# Nanobody mutations against a bacterial YdhG-like domain-containing protein

Target sequence: MTQYKADDLLNAMPDAVAELANRVRLTIMEHTPDCDEATIPAAKSIHYILQGPDYIPGPFLTLALTPRSIKLHFLYGDQLSDPDRLLEGFGGRQRIAAIQSVDDAQHPGLIGLIDQARKLRKR

Starting nanobody: QVQLQESGGGLVQAGGSLRLSCATSTHIFSRLTTAWFRQAPGKEREFVAVLGGIDGSTDYANSVKNRFTISRDNAKNTVYLQMNSLKPEDTAVYYCAAGLGGSARRRFARYANWGQGTQVTVSS

The two are predicted to dock like this:
Amino acid sequence: MTQYKADDLLNAMPDAVAELANRVRLTIMEHTPDCDEATIPAAKSIHYILQGPDYIPGPFLTLALTPRSIKLHFLYGDQLSDPDRLLEGFGGRQRIAAIQSVDDAQHPGLIGLIDQARKLRKR
Amino acid sequence: QVQLQESGGGLVQAGGSLRLSCATSTHIFSRLTTAWFRQAPGKEREFVAVLGGIDGSTDYANSVKNRFTISRDNAKNTVYLQMNSLKPEDTAVYYCAAGLGGSARRRFARYANWGQGTQVTVSS
């Protein structure tokens, strides 16, 4: 059910954006085994929520799409170590990684950020 | 990364049967949409069959409908393509592909991960 709602969002996007977004989705899912997607069609975005008693409830990542851009929002990104300088933003907690290529979507630094973000959500 | 490994190809006489396997090692197997595509020499890859990840739905190219069946075994992380009543025009390299996609599942551009392919040759 929730997979098809994300598919509806992606089917409205150009193939290049949909392909990159699907690569980011696979990267997130492979590295966060207890993660579910919650699609927000009005915001053209996918929330990522860690499930289970070991995690604080609520989303920790948001994948935001336009016809031209893919941005992965780290909702508590101000607390992350970012040695590869993949994150943008200032003020508040949120930081953003722009995904412009397959290499970006699979970057070891991005995977490291996702792992840190997941660990921040542990009780 | 999702890794896909096809097997089960070979030479078969027209009217015969083969079963192709697409094995993957990923803990998100049950959430993946898996499709089979095929490519004959000098032609573009064409859609053959798809099995939706979560919903288990299937769809087939008209040319293989009622002859081919896609199925899966979640315990083995494997998707199968049972090919019956094979014809010489089924001769191709068969590729499995995986993604999280849905309604555009017939389009090869929507799949991010691919196997290396397995040759199926149907002799007359």

The site is largely helical. Target D7, L10, N11 and D15 lead into a helix bearing N22, R23, R25, L26, M29 and E30, followed by a strand with C35 and D36. The nanobody's CDR3 loop covers target residues from D7 to L26, and CDR1 covers M29 to D36. Numbering is sequential along each chain.

Every structure and binding effect here is computed, not measured.

## CDR2 and CDR3 at the target's N-terminal end

Trial 1 is D55→M, at a CDR2 aspartate with no lasting target contact. With it in place, the target is predicted to be engaged worse than by the starting nanobody. The methionine cannot be placed reliably, and the contacts do not explain the loss. D55 stays.

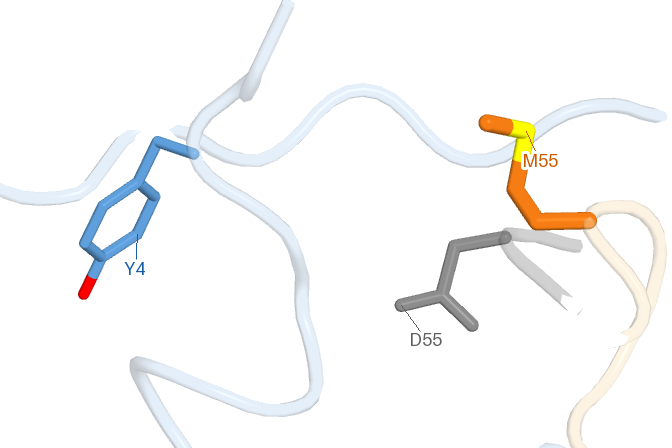
D55→M near target Y4, with the old side chain gray, the new one orange and the target blue. Only one of the repeated predictions is pictured each time, with dashes for its possible hydrogen bonds; the text follows the consensus of the predictions, so the two can differ.

Trial 2 is S103→T in CDR3, where the serine hydrogen-bonds to target N11. The binder is expected to bind about as tightly as before. Threonine keeps that bond and adds a backbone bond to target D7, so either hydroxyl side chain appears to serve. The starting nanobody remains the working design.

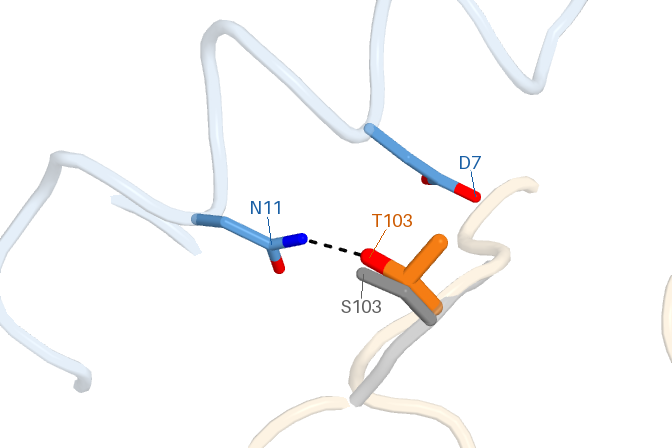
S103→T with target D7 and N11.

Trial 3 is R110→L in CDR3. The arginine forms a salt bridge with target D15, hydrogen-bonds to N11 and the L10 backbone, and rests against A18. The prediction suggests better binding, and the mutation is kept. Leucine lies against target L10 and makes a backbone hydrogen bond to N22. A compact hydrophobic contact may be worth more here than polar bonds that must compete with water, especially as binder R107 already pairs with target D15.

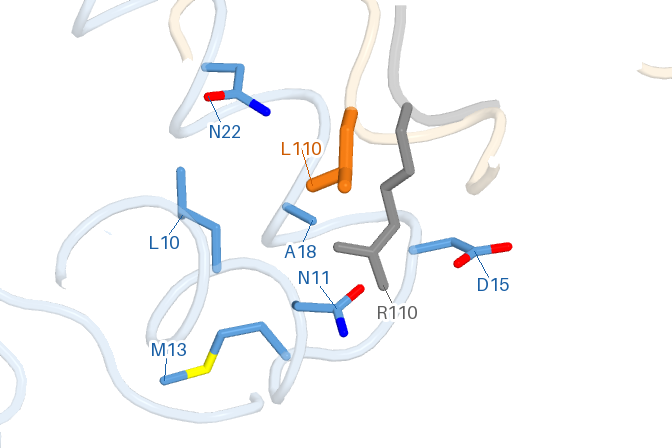
R110→L among target L10, N11, D15, A18 and N22.

Trial 4 is R107→N. This CDR3 arginine lies along target D15, salt-bridges to it, and hydrogen-bonds to the backbone of L10, N11 and M13. Modelled engagement is worse than with the working design, and the asparagine's position is uncertain. Being short and neutral, it probably cannot replace either the charge pair or the reach to the target backbone. R107 stays.

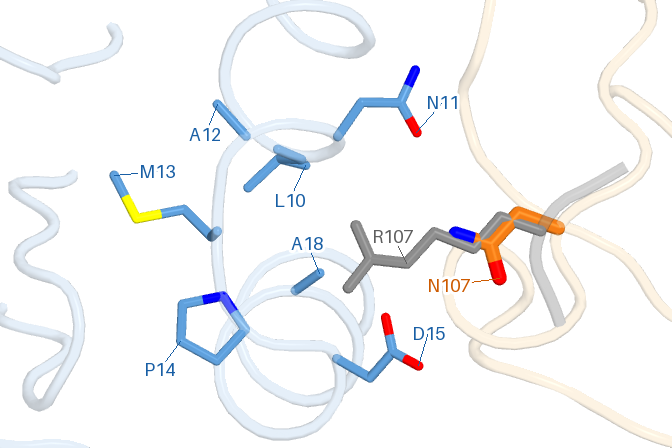
R107→N beside the target stretch from L10 to D15.

## Target D36, L26 and the region around D7

Trial 5 is R31→F in CDR1. The arginine leans on target M29, hydrogen-bonds to the C35 backbone and forms a salt bridge with D36. The binder is expected to bind far less tightly, so R31 stays. No dependable placement emerges for phenylalanine. A nonpolar ring is likely a poor partner for the acid and backbone groups of this strand.

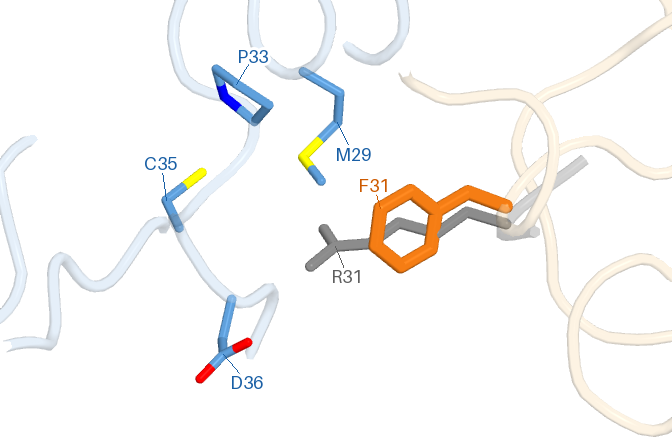
R31→F with target M29, P33, C35 and D36.

Trial 6 is G102→Y + S103→T in CDR3. In the working design, the glycine makes a backbone hydrogen bond to target D7, and the serine sits against target Y4. The calculation suggests better binding, and both mutations carry forward.

Y102 keeps the backbone bond and meets target K5, while T103 only grazes K5 and D7. Binder L100 also gains a backbone bond to target R25. A ring against lysine's aliphatic stem is a plausible benefit, but although S103→T was neutral earlier, the tyrosine is never tested alone, so the credit belongs to the pair.

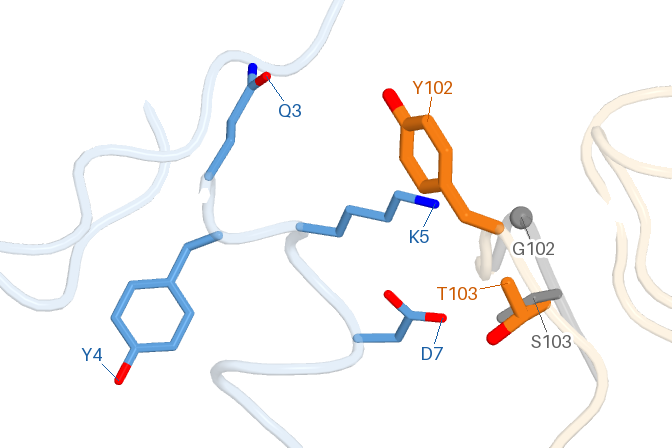
G102→Y + S103→T with target Q3, Y4, K5 and D7.

Trial 7 is L32→F, at a CDR1 leucine that just brushes target L26. The target is predicted to be engaged about as well as by the working design. Phenylalanine makes fuller contact with target L26, so there seems to be room for more bulk but little reward for it. L32 stays.

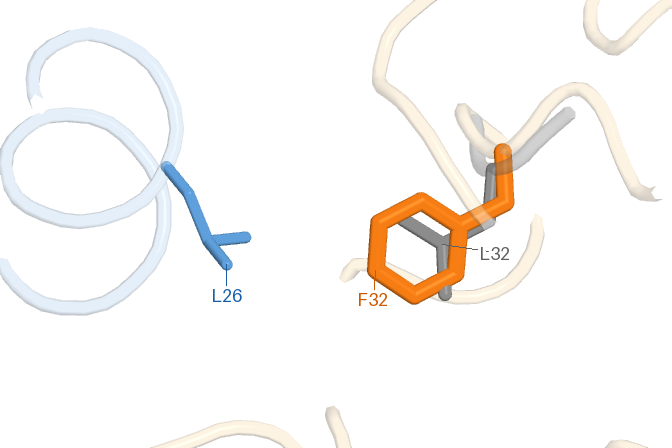
L32→F next to target L26.

Trial 8 is R105→N, at a CDR3 arginine that salt-bridges to target D7 and D8. The binder is expected to bind more tightly, and N105 joins the working design. Asparagine hydrogen-bonds to target N11. Elsewhere, bonds involving backbone form from binder H27 to target M29 and from binder L100 to target N22, while binder R31 loses its bond to C35. The smaller side chain may let the loops settle better, outweighing the lost charge pairs.

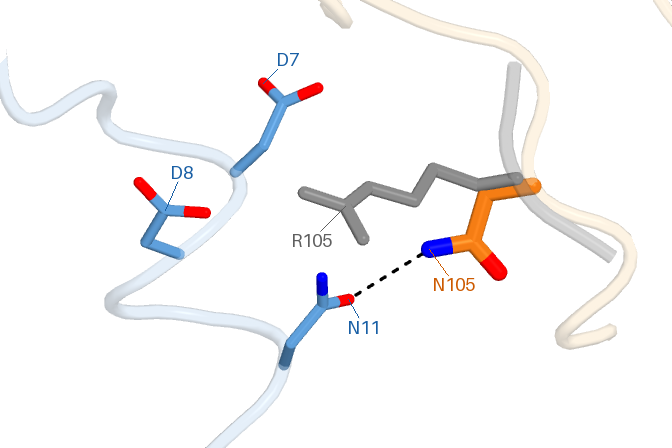
R105→N with target D7, D8 and N11.

## CDR1 along target L26 to D36

Trial 9 is L32→A, again at the leucine in marginal contact with target L26. Modelling suggests far poorer binding, and the mutation is dropped. Alanine has no persistent target contact, and binder I28, R31 and L100 lose contacts with target E30, M29 and N22, respectively. Since phenylalanine is tolerated, bulk here probably supports the shape of the binding loops.

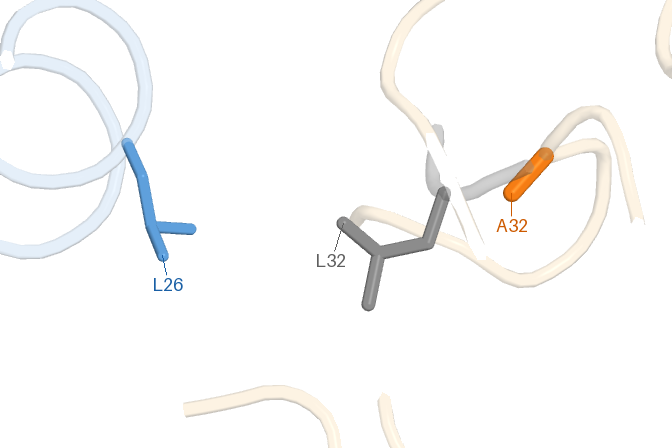
L32→A next to target L26.

Trial 10 is R31→W, where the arginine now contacts target M29 and pairs with D36. Predicted engagement is worse than with the working design, which keeps R31. Tryptophan preserves the M29 contact but not the salt bridge. Together with the phenylalanine result, this suggests that aromatic surface cannot replace a positive charge facing target D36.

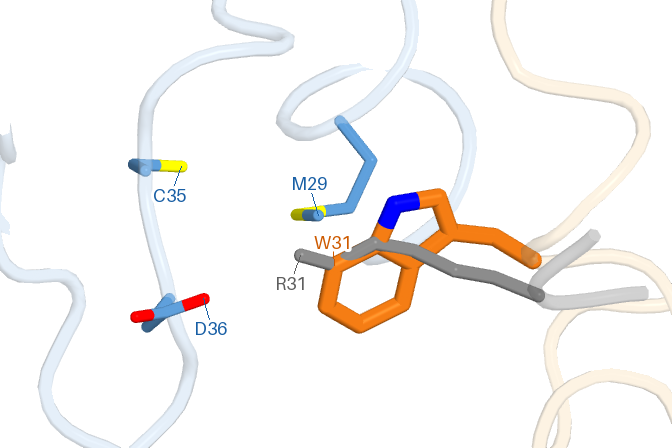
R31→W with target M29, C35 and D36.

Trial 11 is T26→R, at a CDR1 threonine that hydrogen-bonds to target E30. The binder is expected to bind less tightly, so T26 stays. Arginine lies against E30 and salt-bridges to it, but binder I28 loses its own E30 contact. Binder L100 loses its bond to target N22, and binder Y102 shifts from target K5 to Q3 and Y4. The rearrangement may cost more than the charge pair returns.

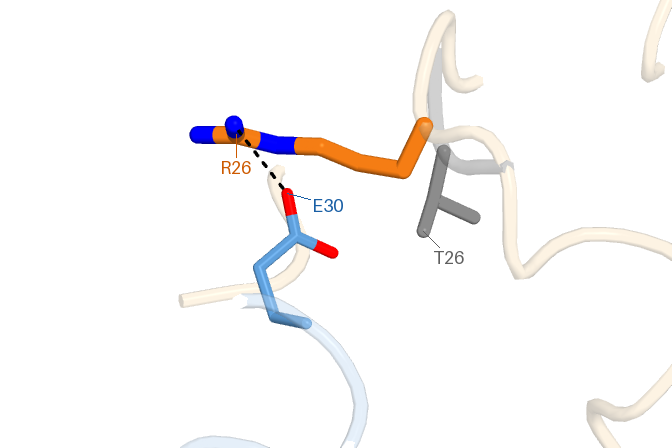
T26→R beside target E30.

## CDR3 along target D15 to R23

Trial 12 is A109→K, at a CDR3 alanine nestled against target D15. The calculation points to much poorer binding, and A109 stays. Lysine adds a salt bridge to D15, yet hydrogen bonds from binder R107 to target L10 and from binder L100 to target N22 disappear. The long side chain probably pushes the loop out of position.

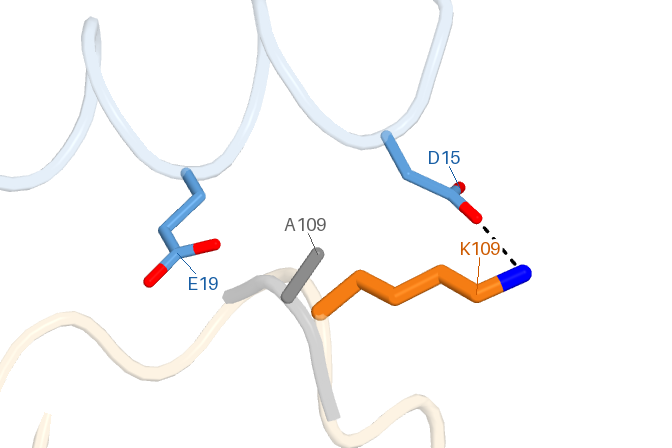
A109→K with target D15 and E19.

Trial 13 is A112→V. This CDR3 alanine touches target R23 and makes a backbone hydrogen bond to it. With valine in place, the target is predicted to be engaged better, and the mutation is kept. Valine retains both interactions and also contacts target N22. Its extra methyl groups seem to fill spare room against the helix without disturbing other contacts.

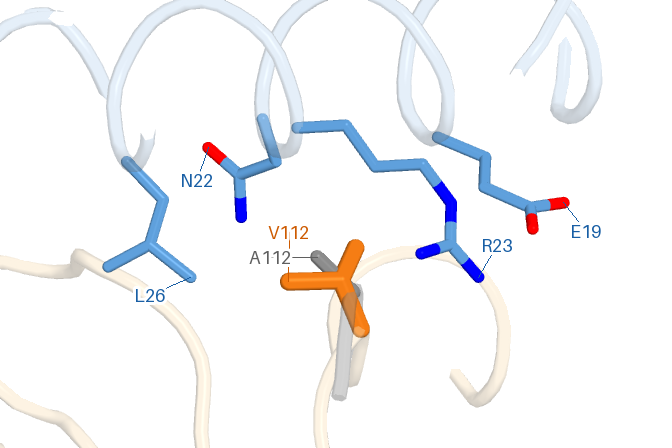
A112→V with target E19, N22, R23 and L26.

Trial 14 is T33→N + A109→L. The CDR1 threonine has no stable target contact, and the alanine sits against target D15. The binder is expected to bind far less tightly, and neither mutation is kept. Binder N33 likewise finds no steady partner, while L109 still meets D15. Binder L100, T103 and R107 lose hydrogen bonds to target N22, D7 and L10, respectively. Crowding at position 109 is plausible, though this trial cannot separate the mutations.

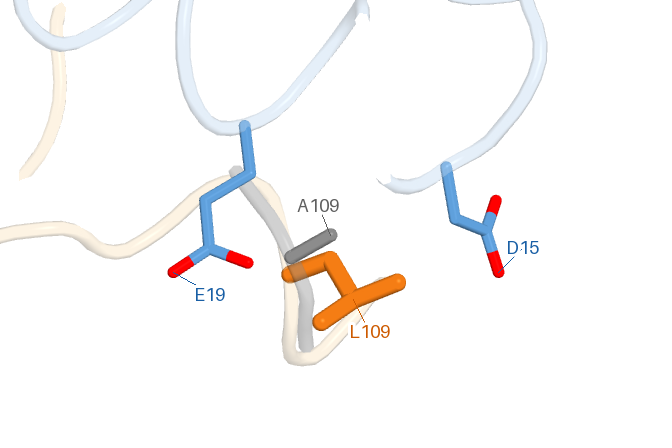
The A109→L mutation of the pair, with target D15 and E19.

Trial 15 is A109→L alone, replacing the same alanine against target D15. The prediction suggests far poorer binding, so A109 stays. Leucine reaches target D15 and E19, but binder R107 no longer lies along D15, and binder L100 again loses its bond to N22. Leucine is thus enough for a large loss without T33→N. Lysine fares similarly, which implicates size more than charge.

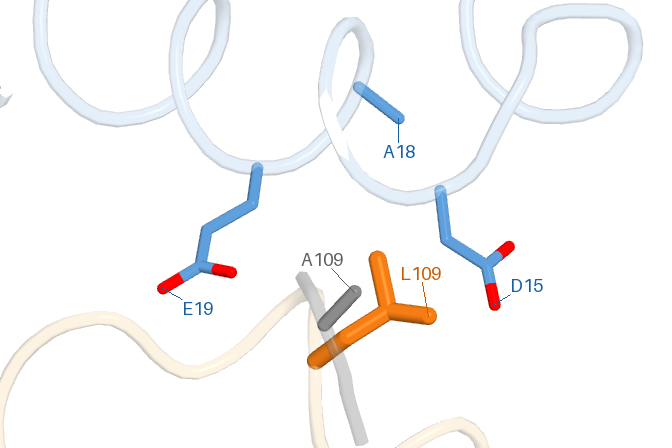
A109→L with target D15, A18 and E19.

## The whole interface

The best design carries G102→Y + S103→T + R105→N + R110→L + A112→V. It is predicted to bind far better than the starting nanobody, and its interface is modelled with confidence.

Final nanobody: QVQLQESGGGLVQAGGSLRLSCATSTHIFSRLTTAWFRQAPGKEREFVAVLGGIDGSTDYANSVKNRFTISRDNAKNTVYLQMNSLKPEDTAVYYCAAGLGYTANRRFALYVNWGQGTQVTVSS

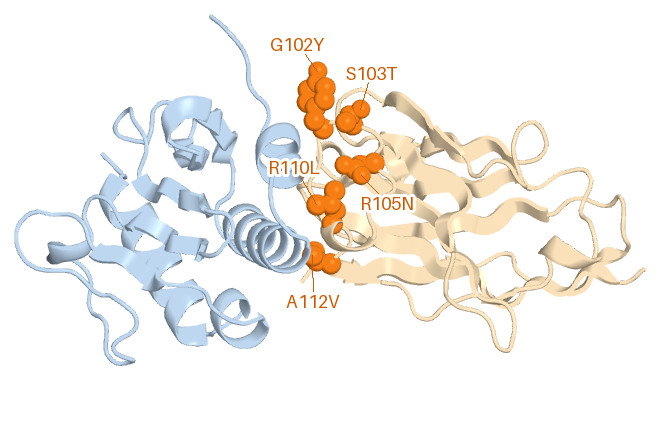
The final complex, with the target pale blue, the binder pale orange and side chains that differ from the start as orange spheres.

The predictions favor a binder that lays moderate hydrophobic side chains on the helices: L110 on target L10 and V112 on target N22 and R23, alongside the unmutated L100 on target R25, L26 and M29. They also favor the Y102 and T103 pair near target K5 and D7, and a neutral amide at binder position 105 facing target N11.

Arginine is preferred at binder positions 31 and 107, opposite target D36 and D15. Binder position 32 calls for a bulky hydrophobic residue, 26 does better with threonine than arginine, and 109 does best as a small alanine. The predictions argue against aromatics at 31, shrinking 32, enlarging 109, and adding salt bridges at the expense of contacts the loops already make.